Researcher: The target is an antibiotic biosynthesis monooxygenase from Actinomycetes: MALNNGTLIHLVAREGKQDEVAAILGEALGSVARDPQTATWYAYRITNTEFGIFGSSESKVPLGQDGHRVLTRLSDDLLAHAPSVQSFDVLASKV

The starting binder is this nanobody: QVQLVETGGGLVQPGGSLRLSCTASGFTLDDYYMNWVRQAPGKGLEWLSGIFVYIDTAYYVDSVKGRFTISRDNAKNTLYLQMNSLQPDDTAVYFCARDSQNINWHSLNFPYWGQGTQVTVSS

Structure prediction before any mutation:
């Protein structure tokens, strides 16, 4: 398995919305699991209100619109500000 | 080459509305996080709104929420900002800007900006 690219997403929940954000991230695995372009995907909690998503692909094409689809559920009412999104090329991996 | 051109600014009375347009060339809006930013006289830049065009998902600074709406027309490769219930403190130069592949909500250091369009709200 040779991973080529990925995306890091950083999310900050509004105070009092963090459990809802966590639930949405936990539910997103089902749709992500059926995405053939996504090889690795983690949704994780960093602090009480900060969360992240790490996704990667074996495709030479960057993680597409489907990799960001969970953001449609992470509305302006749930997040303190817009998500941060960073794309990366994979230099090395171990699975 | 990437260009962004804003139009639609002008003079409006308090309580009025304006729609700003930002026509893009050299790239397709669908692929990017697009932004509206303003600069009031004597003040720094203020981020107002951004949209992930490809998933049609938008975010707003709290001070404009409910009054301003970001949207786009992909066929015209044009971004819009509908501004309602305008007040004198909305007076500013308004810019559209395209982010890079990496989106940092903390930063207004966008690689591409328009020239800006003046909005003046006064009696």

Where do they meet?

Modeller: With each chain numbered sequentially, the binder's CDR2 lies against a target helix bearing Gln65, His68, Leu71 and Thr72, and reaches the stretch from Leu74 to Pro83. CDR3 follows the target strand from Ser84 to Ser87, while framework residues meet the target's Arg14 and Asp76. Structures and outcomes alike are computed, so each verdict comes from a predicted interface rather than an experiment.

Researcher: The starting design is our incumbent. What happens with asparagine in place of Ser100 and proline in place of Gln101, in CDR3?

Modeller: The variant ranks worse. Position 100 has no lasting contact either way, and proline, like glutamine, only grazes the target strand. Proline may constrain the loop, but the contacts do not explain the result.

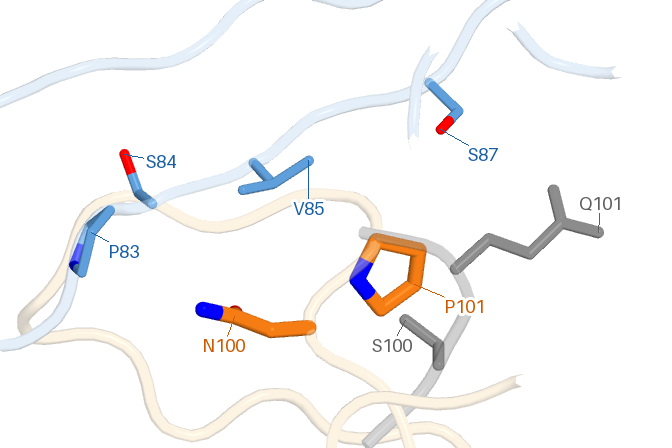
Asparagine in place of Ser100 and proline in place of Gln101, with old side chains gray, new ones orange, and target Pro83, Ser84, Val85 and Ser87 blue. The close-ups each come from a single predicted structure, whose polar contacts are dashed; some don't hold up in repeat predictions, and the text doesn't count them.

Researcher: And phenylalanine in place of Tyr54 in CDR2, with glycine in place of Ile103 in CDR3?

Modeller: The modelled interface deteriorates. Phenylalanine still rests against target Gln65 and His68 but, lacking the hydroxyl, loses the hydrogen bond to His68. Glycine gives up both the packing and the backbone hydrogen bond with target Val85. Either loss could be responsible.

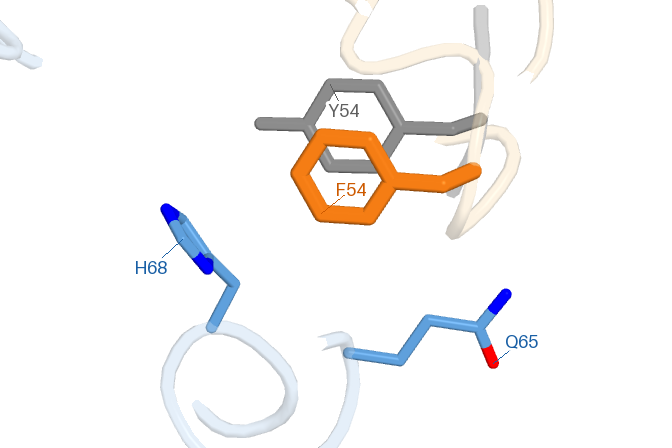
Phenylalanine in place of Tyr54, beside target Gln65 and His68.

Researcher: What about methionine in place of Phe52 in CDR2 and threonine in place of Trp105 in CDR3?

Modeller: Together they are predicted to destabilize the complex. Methionine keeps the ring's contacts with target Leu71 and Pro83 but misses Val85. Threonine, much smaller than tryptophan, loses the packing against target His81 and Ala82 and the hydrogen bond to His81.

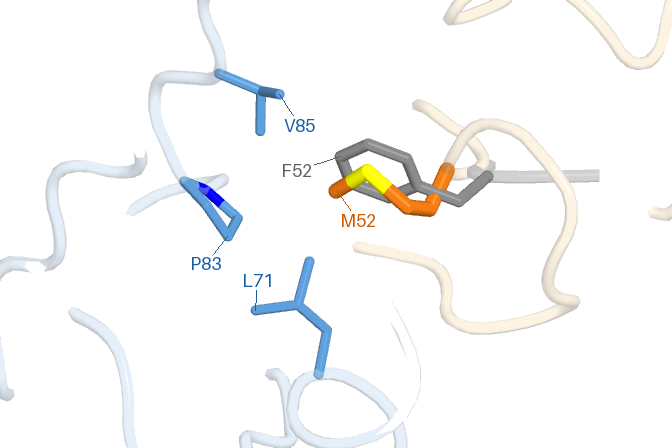
Methionine in place of Phe52, with target Leu71, Pro83 and Val85.

Researcher: Take isoleucine in place of Leu29 in CDR1, with proline in place of Gln101.

Modeller: It ranks worse. The original residues make little or no target contact, and the variant cannot be placed reliably, so its contacts are unknown. Both variants with this proline fall behind, although neither isolates it.

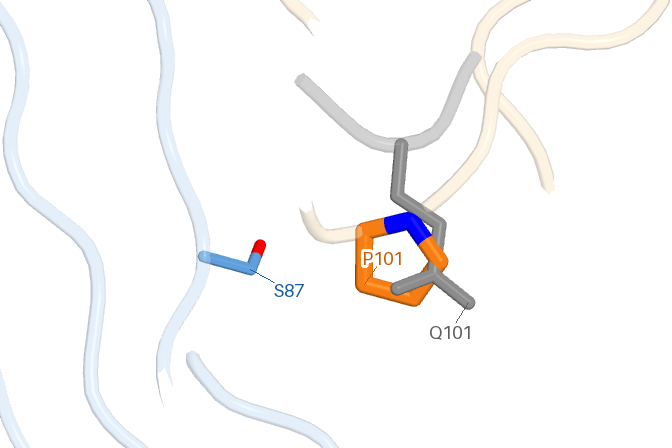
Proline in place of Gln101, near target Ser87.

Researcher: How does leucine in place of Thr57 in CDR2 fare alongside glycine in place of Ile103?

Modeller: The modelled interaction gets weaker. Leucine settles against target Leu71, which threonine only brushes. Glycine keeps the backbone hydrogen bond to target Val85 this time, and binder Asn102 adds another, but isoleucine's packing is gone. That suggests backbone pairing may not substitute for a side chain covering Val85, though leucine could share the blame.

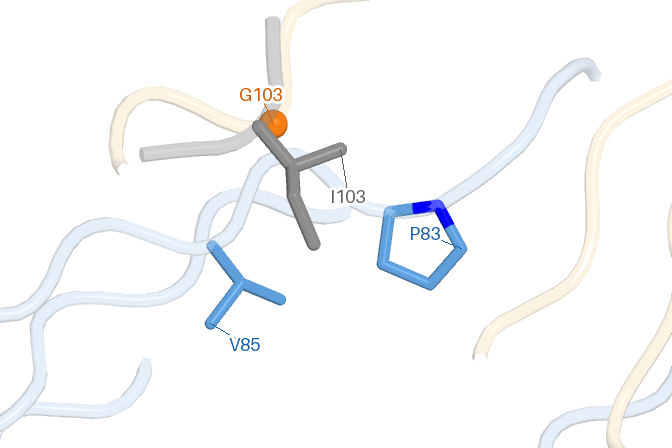
Glycine in place of Ile103, with target Pro83 and Val85.

Researcher: And histidine in place of Tyr54, with tyrosine in place of Trp105?

Modeller: That pair is predicted to be damaging. Histidine loses the hold on target Gln65 and His68 and merely skims Leu63 and Gly64. Tyrosine at 105 retains only the packing against target His81, and binder Asn102 comes away from target Gln86. Keeping both positions aromatic is apparently not enough.

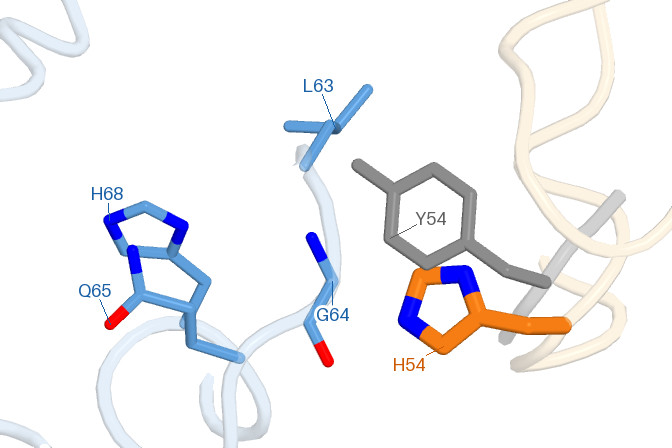
Histidine in place of Tyr54, with target Leu63, Gly64, Gln65 and His68.

Researcher: What comes of valine in place of Thr57 and asparagine in place of Ser100?

Modeller: The modelled interface improves, and this variant becomes the incumbent. Valine resembles threonine in shape but has a methyl instead of the hydroxyl, and it turns glancing contacts with target Leu71 and Thr72 into packing. Asn100 has no regular target partner. A better nonpolar fit against the helix is the likely reason, though valine is not tested alone.

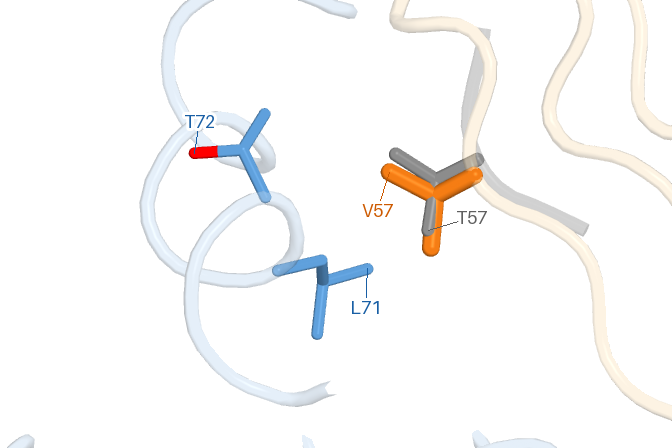
Valine in place of Thr57, beside target Leu71 and Thr72.

Researcher: Consider lysine in place of Tyr59 in CDR2, with glutamine in place of Trp105.

Modeller: It ranks far worse. In the incumbent, Tyr59 hydrogen bonds to the backbone of target Leu74 and lies against Ser75, Asp76, Leu79, Ala82 and Pro83. Binder Trp105 covers target His81 and Ala82, with a backbone hydrogen bond to Ser84. The variant has no trustworthy placement, but flexible polar chains are plausibly poor substitutes for two broad rings.

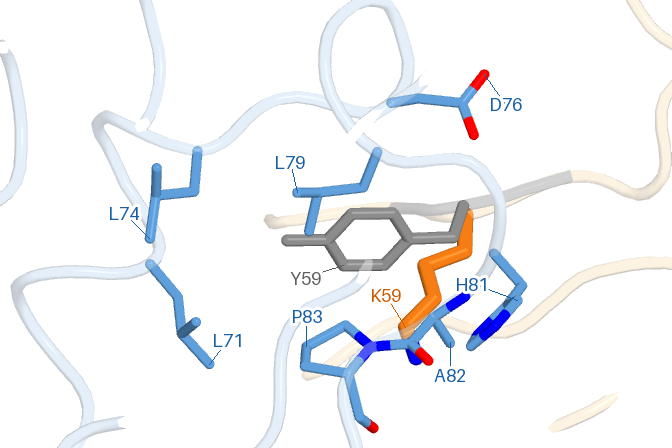
Lysine in place of Tyr59, overlaid on the earlier design's pose, with target residues including Leu74, Asp76, Leu79 and Pro83.

Researcher: In CDR1, what about isoleucine in place of Leu29 and glutamate in place of Asp30?

Modeller: They are predicted to be tolerated, ranking about level, so the incumbent stays. Position 29 remains without a steady partner, and either acid at 30 only grazes target Gln65.

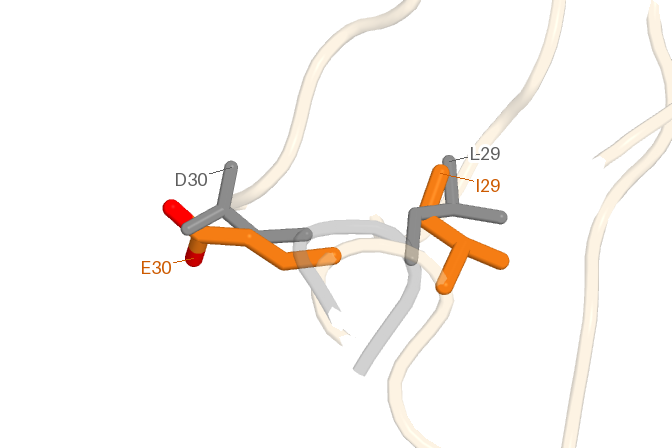
Isoleucine in place of Leu29 and glutamate in place of Asp30, with no target residue close enough to draw.

Researcher: And asparagine in place of Ile55 in CDR2, with isoleucine in place of Trp105?

Modeller: These are predicted to destabilize the complex severely. Ile55 ordinarily sits against target His68, Leu71 and Thr72. The variant puts a polar amide there and also removes the ring covering target His81 and Ala82. Either could be costly, but its position is too uncertain to describe new contacts.

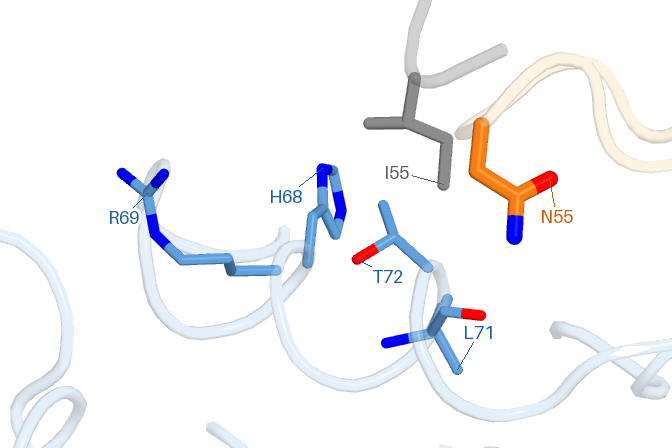
Asparagine in place of Ile55, with target His68, Arg69, Leu71 and Thr72.

Researcher: Suppose we have arginine in place of Tyr59 and, in CDR3, phenylalanine in place of Asn102 and serine in place of Asn104.

Modeller: The modelled interaction gets much weaker, and no dependable arrangement emerges. In the incumbent, Asn102 rests on target Gln86 and hydrogen bonds to the Ser87 backbone, while Asn104 hardly reaches target Ser84. Both variants with a positive charge at 59 fare badly, which hints that the tyrosine matters, but each carries other changes.

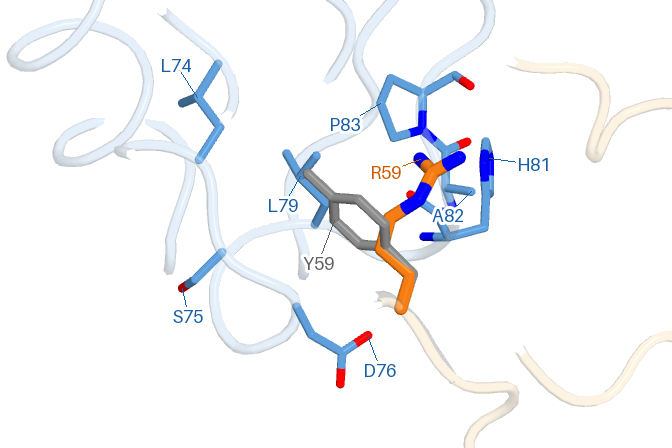
Arginine in place of Tyr59, overlaid on the earlier design's pose, with target residues including Leu74, Asp76, Ala82 and Pro83.

Researcher: What does phenylalanine in place of Tyr54 do alone?

Modeller: It ranks worse. The ring still lies against target Gln65 and His68, but its hydrogen bond to His68 disappears. New contacts form: the phenylalanine backbone bonds to target Gln65, binder Ile55 packs there too, binder Tyr33 bonds to target His68, and binder Gln101 pairs backbones with target Ser87. They do not compensate. Since only the hydroxyl is removed, its bond to His68 probably matters.

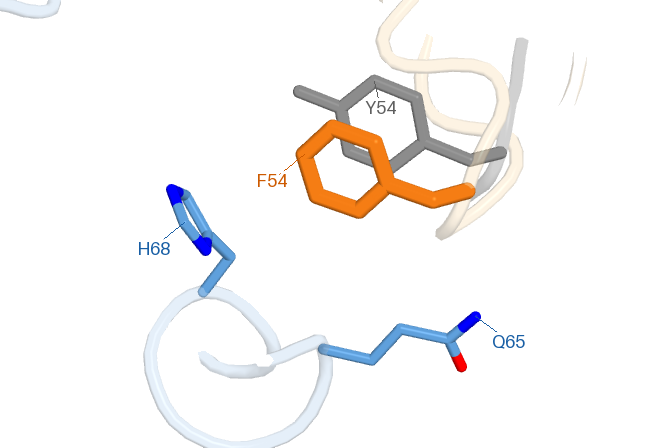
Phenylalanine in place of Tyr54, with target Gln65 and His68.

Researcher: How about serine in place of Thr28 in CDR1, with glutamate in place of Asp30?

Modeller: The ranking is essentially unchanged, and neither change is kept. Position 28 makes no lasting contact before or after, and 30 still just brushes target Gln65. Conservative changes at this edge seem to matter little.

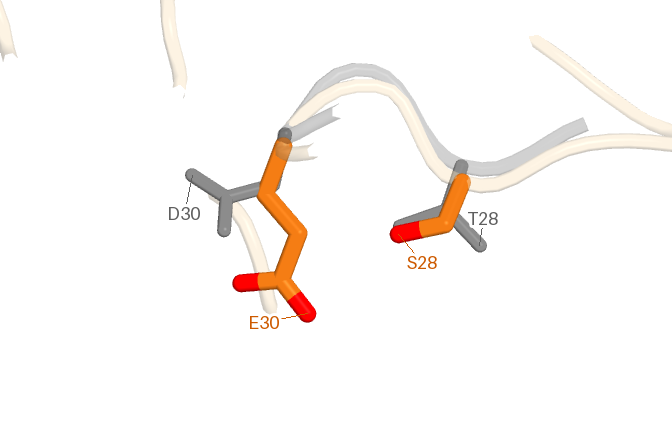
Serine in place of Thr28 and glutamate in place of Asp30, with no target residue near enough to show.

Researcher: And glutamate in place of Asp30, joined in CDR3 by glutamate in place of Gln101 and serine in place of His106?

Modeller: The combination is predicted to be advantageous, and all three enter the incumbent. Glu101 packs against target Ser87, which glutamine only skims. Glu30 remains at the fringe of target Gln65, and neither residue at 106 holds a target contact. The earlier neutral variants containing Glu30 point toward the CDR3 changes, without distinguishing between them.

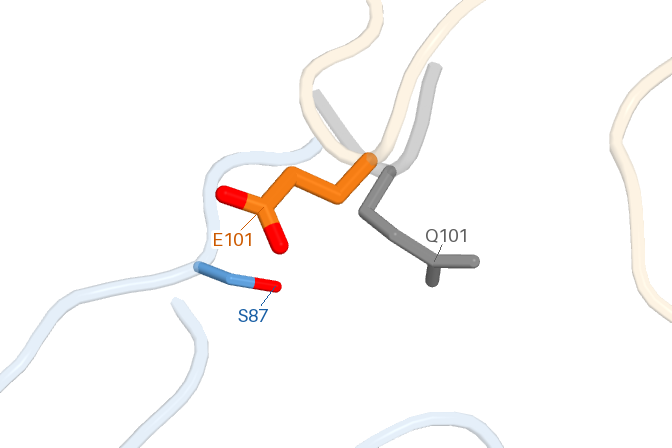
Glutamate in place of Gln101, beside target Ser87.

Researcher: What follows from leucine in place of Tyr54 and leucine in place of Val57?

Modeller: The modelled interface deteriorates sharply. Leu54 loses the packing and hydrogen bond at target His68 and scarcely reaches Gly64 and Gln65. Leu57 keeps valine's contacts with target Leu71 and Thr72. Binder Phe52 gains target His68, but Ile55 loses target Thr72, and Trp105 its bond to target Ser84. Given the other variants at 54, I suspect the missing tyrosine, although extra bulk at 57 may contribute.

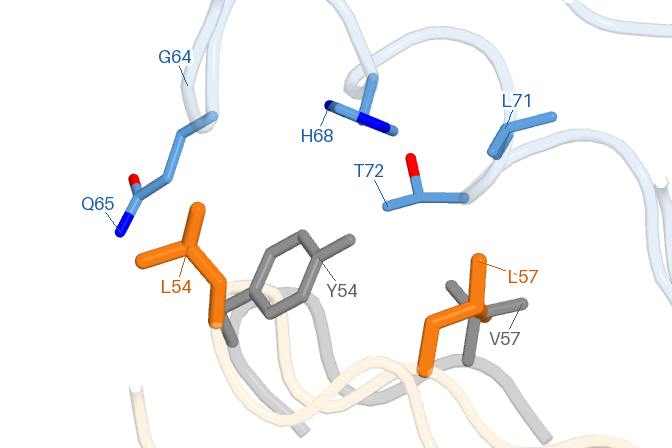
Leucine in place of both Tyr54 and Val57, with target Gly64, Gln65, His68, Leu71 and Thr72.

Researcher: And serine in place of Asp99, in CDR3?

Modeller: The modelled interaction gets stronger, making this the incumbent. Neither residue has a persistent target contact, so the contacts offer no explanation. Removing a negative charge near binder Glu101 might help the loop settle, but that is conjecture.

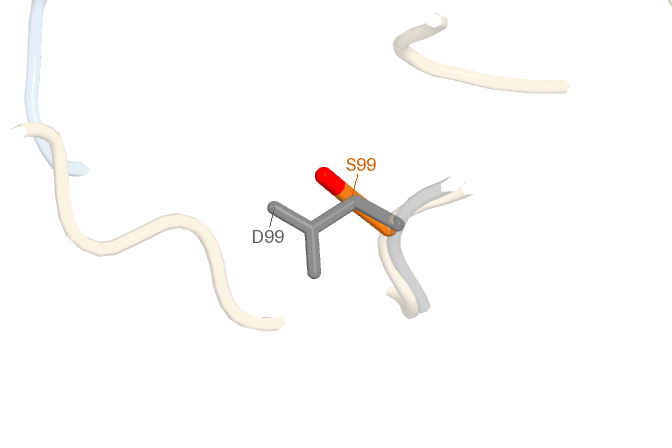
Serine in place of Asp99, with no target residue within drawing range.

Researcher: What about glutamine in place of Ile55?

Modeller: It is predicted to be very damaging. Isoleucine lies against target His68, Leu71 and Thr72, whereas glutamine keeps only Thr72. Binder Trp47, Phe52 and Tyr54 also lose their packing against target Ala82, Val85 and Gln65, respectively. This single change suggests that a branched nonpolar side chain at 55 helps seat the wider interface.

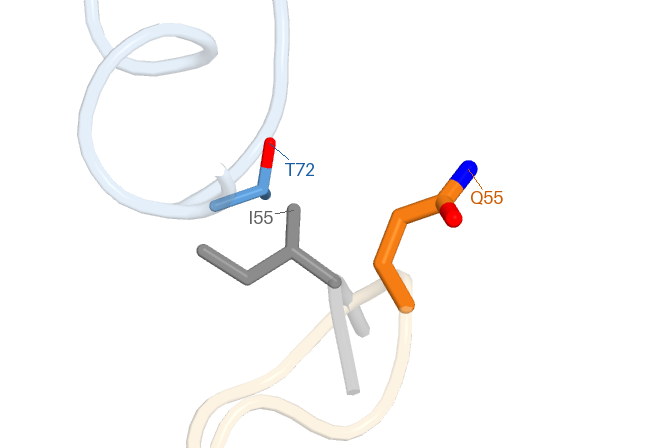
Glutamine in place of Ile55, with the old binder overlaid on the new pose, beside target Thr72.

Researcher: Which design comes out best overall?

Modeller: The one with glutamate in place of Asp30, valine in place of Thr57, serine in place of Asp99, asparagine in place of Ser100, glutamate in place of Gln101 and serine in place of His106. It ranks far better than the start, and its interface is predicted with confidence.

Its sequence is: QVQLVETGGGLVQPGGSLRLSCTASGFTLEDYYMNWVRQAPGKGLEWLSGIFVYIDVAYYVDSVKGRFTISRDNAKNTLYLQMNSLQPDDTAVYFCARSNENINWSSLNFPYWGQGTQVTVSS

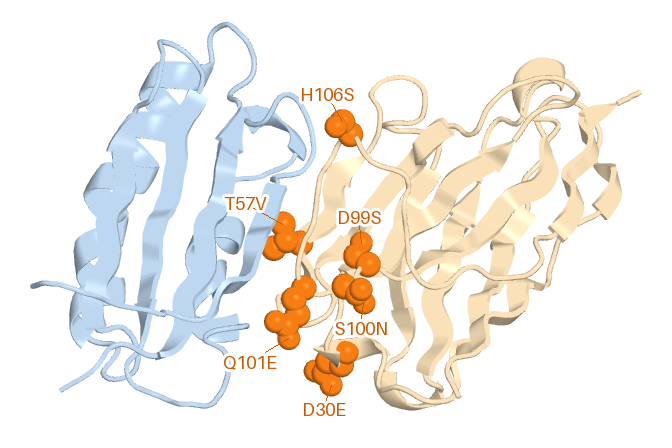
The whole final complex, with the target pale blue, the binder pale orange and side chains that differ from the start as orange spheres.

Researcher: So what does this target want from a binder?

Modeller: Against the target helix, the predictions favor tyrosine at binder position 54, hydrogen bonded to target His68, and branched nonpolar residues, Ile55 and Val57, over target Leu71 and Thr72. Single changes support Tyr54 and Ile55. Combined changes suggest keeping the rings of binder Phe52, Tyr59 and Trp105 around the target loop, and Ile103 on target Val85. Binder Asn102 supplies a hydrogen bond to that same strand. In the framework, Asp62 forms a salt bridge with target Arg14, and Lys65 with target Asp76 and Asp77, though no variant tests them.

The predictions also favor serine over aspartate at 99, despite no steady contact, and tolerate conservative changes in CDR1. They argue against a polar amide at 55 or losing the hydroxyl at 54 and, less certainly, against a positive charge at 59, proline at 101, glycine at 103 or a smaller side chain at 105.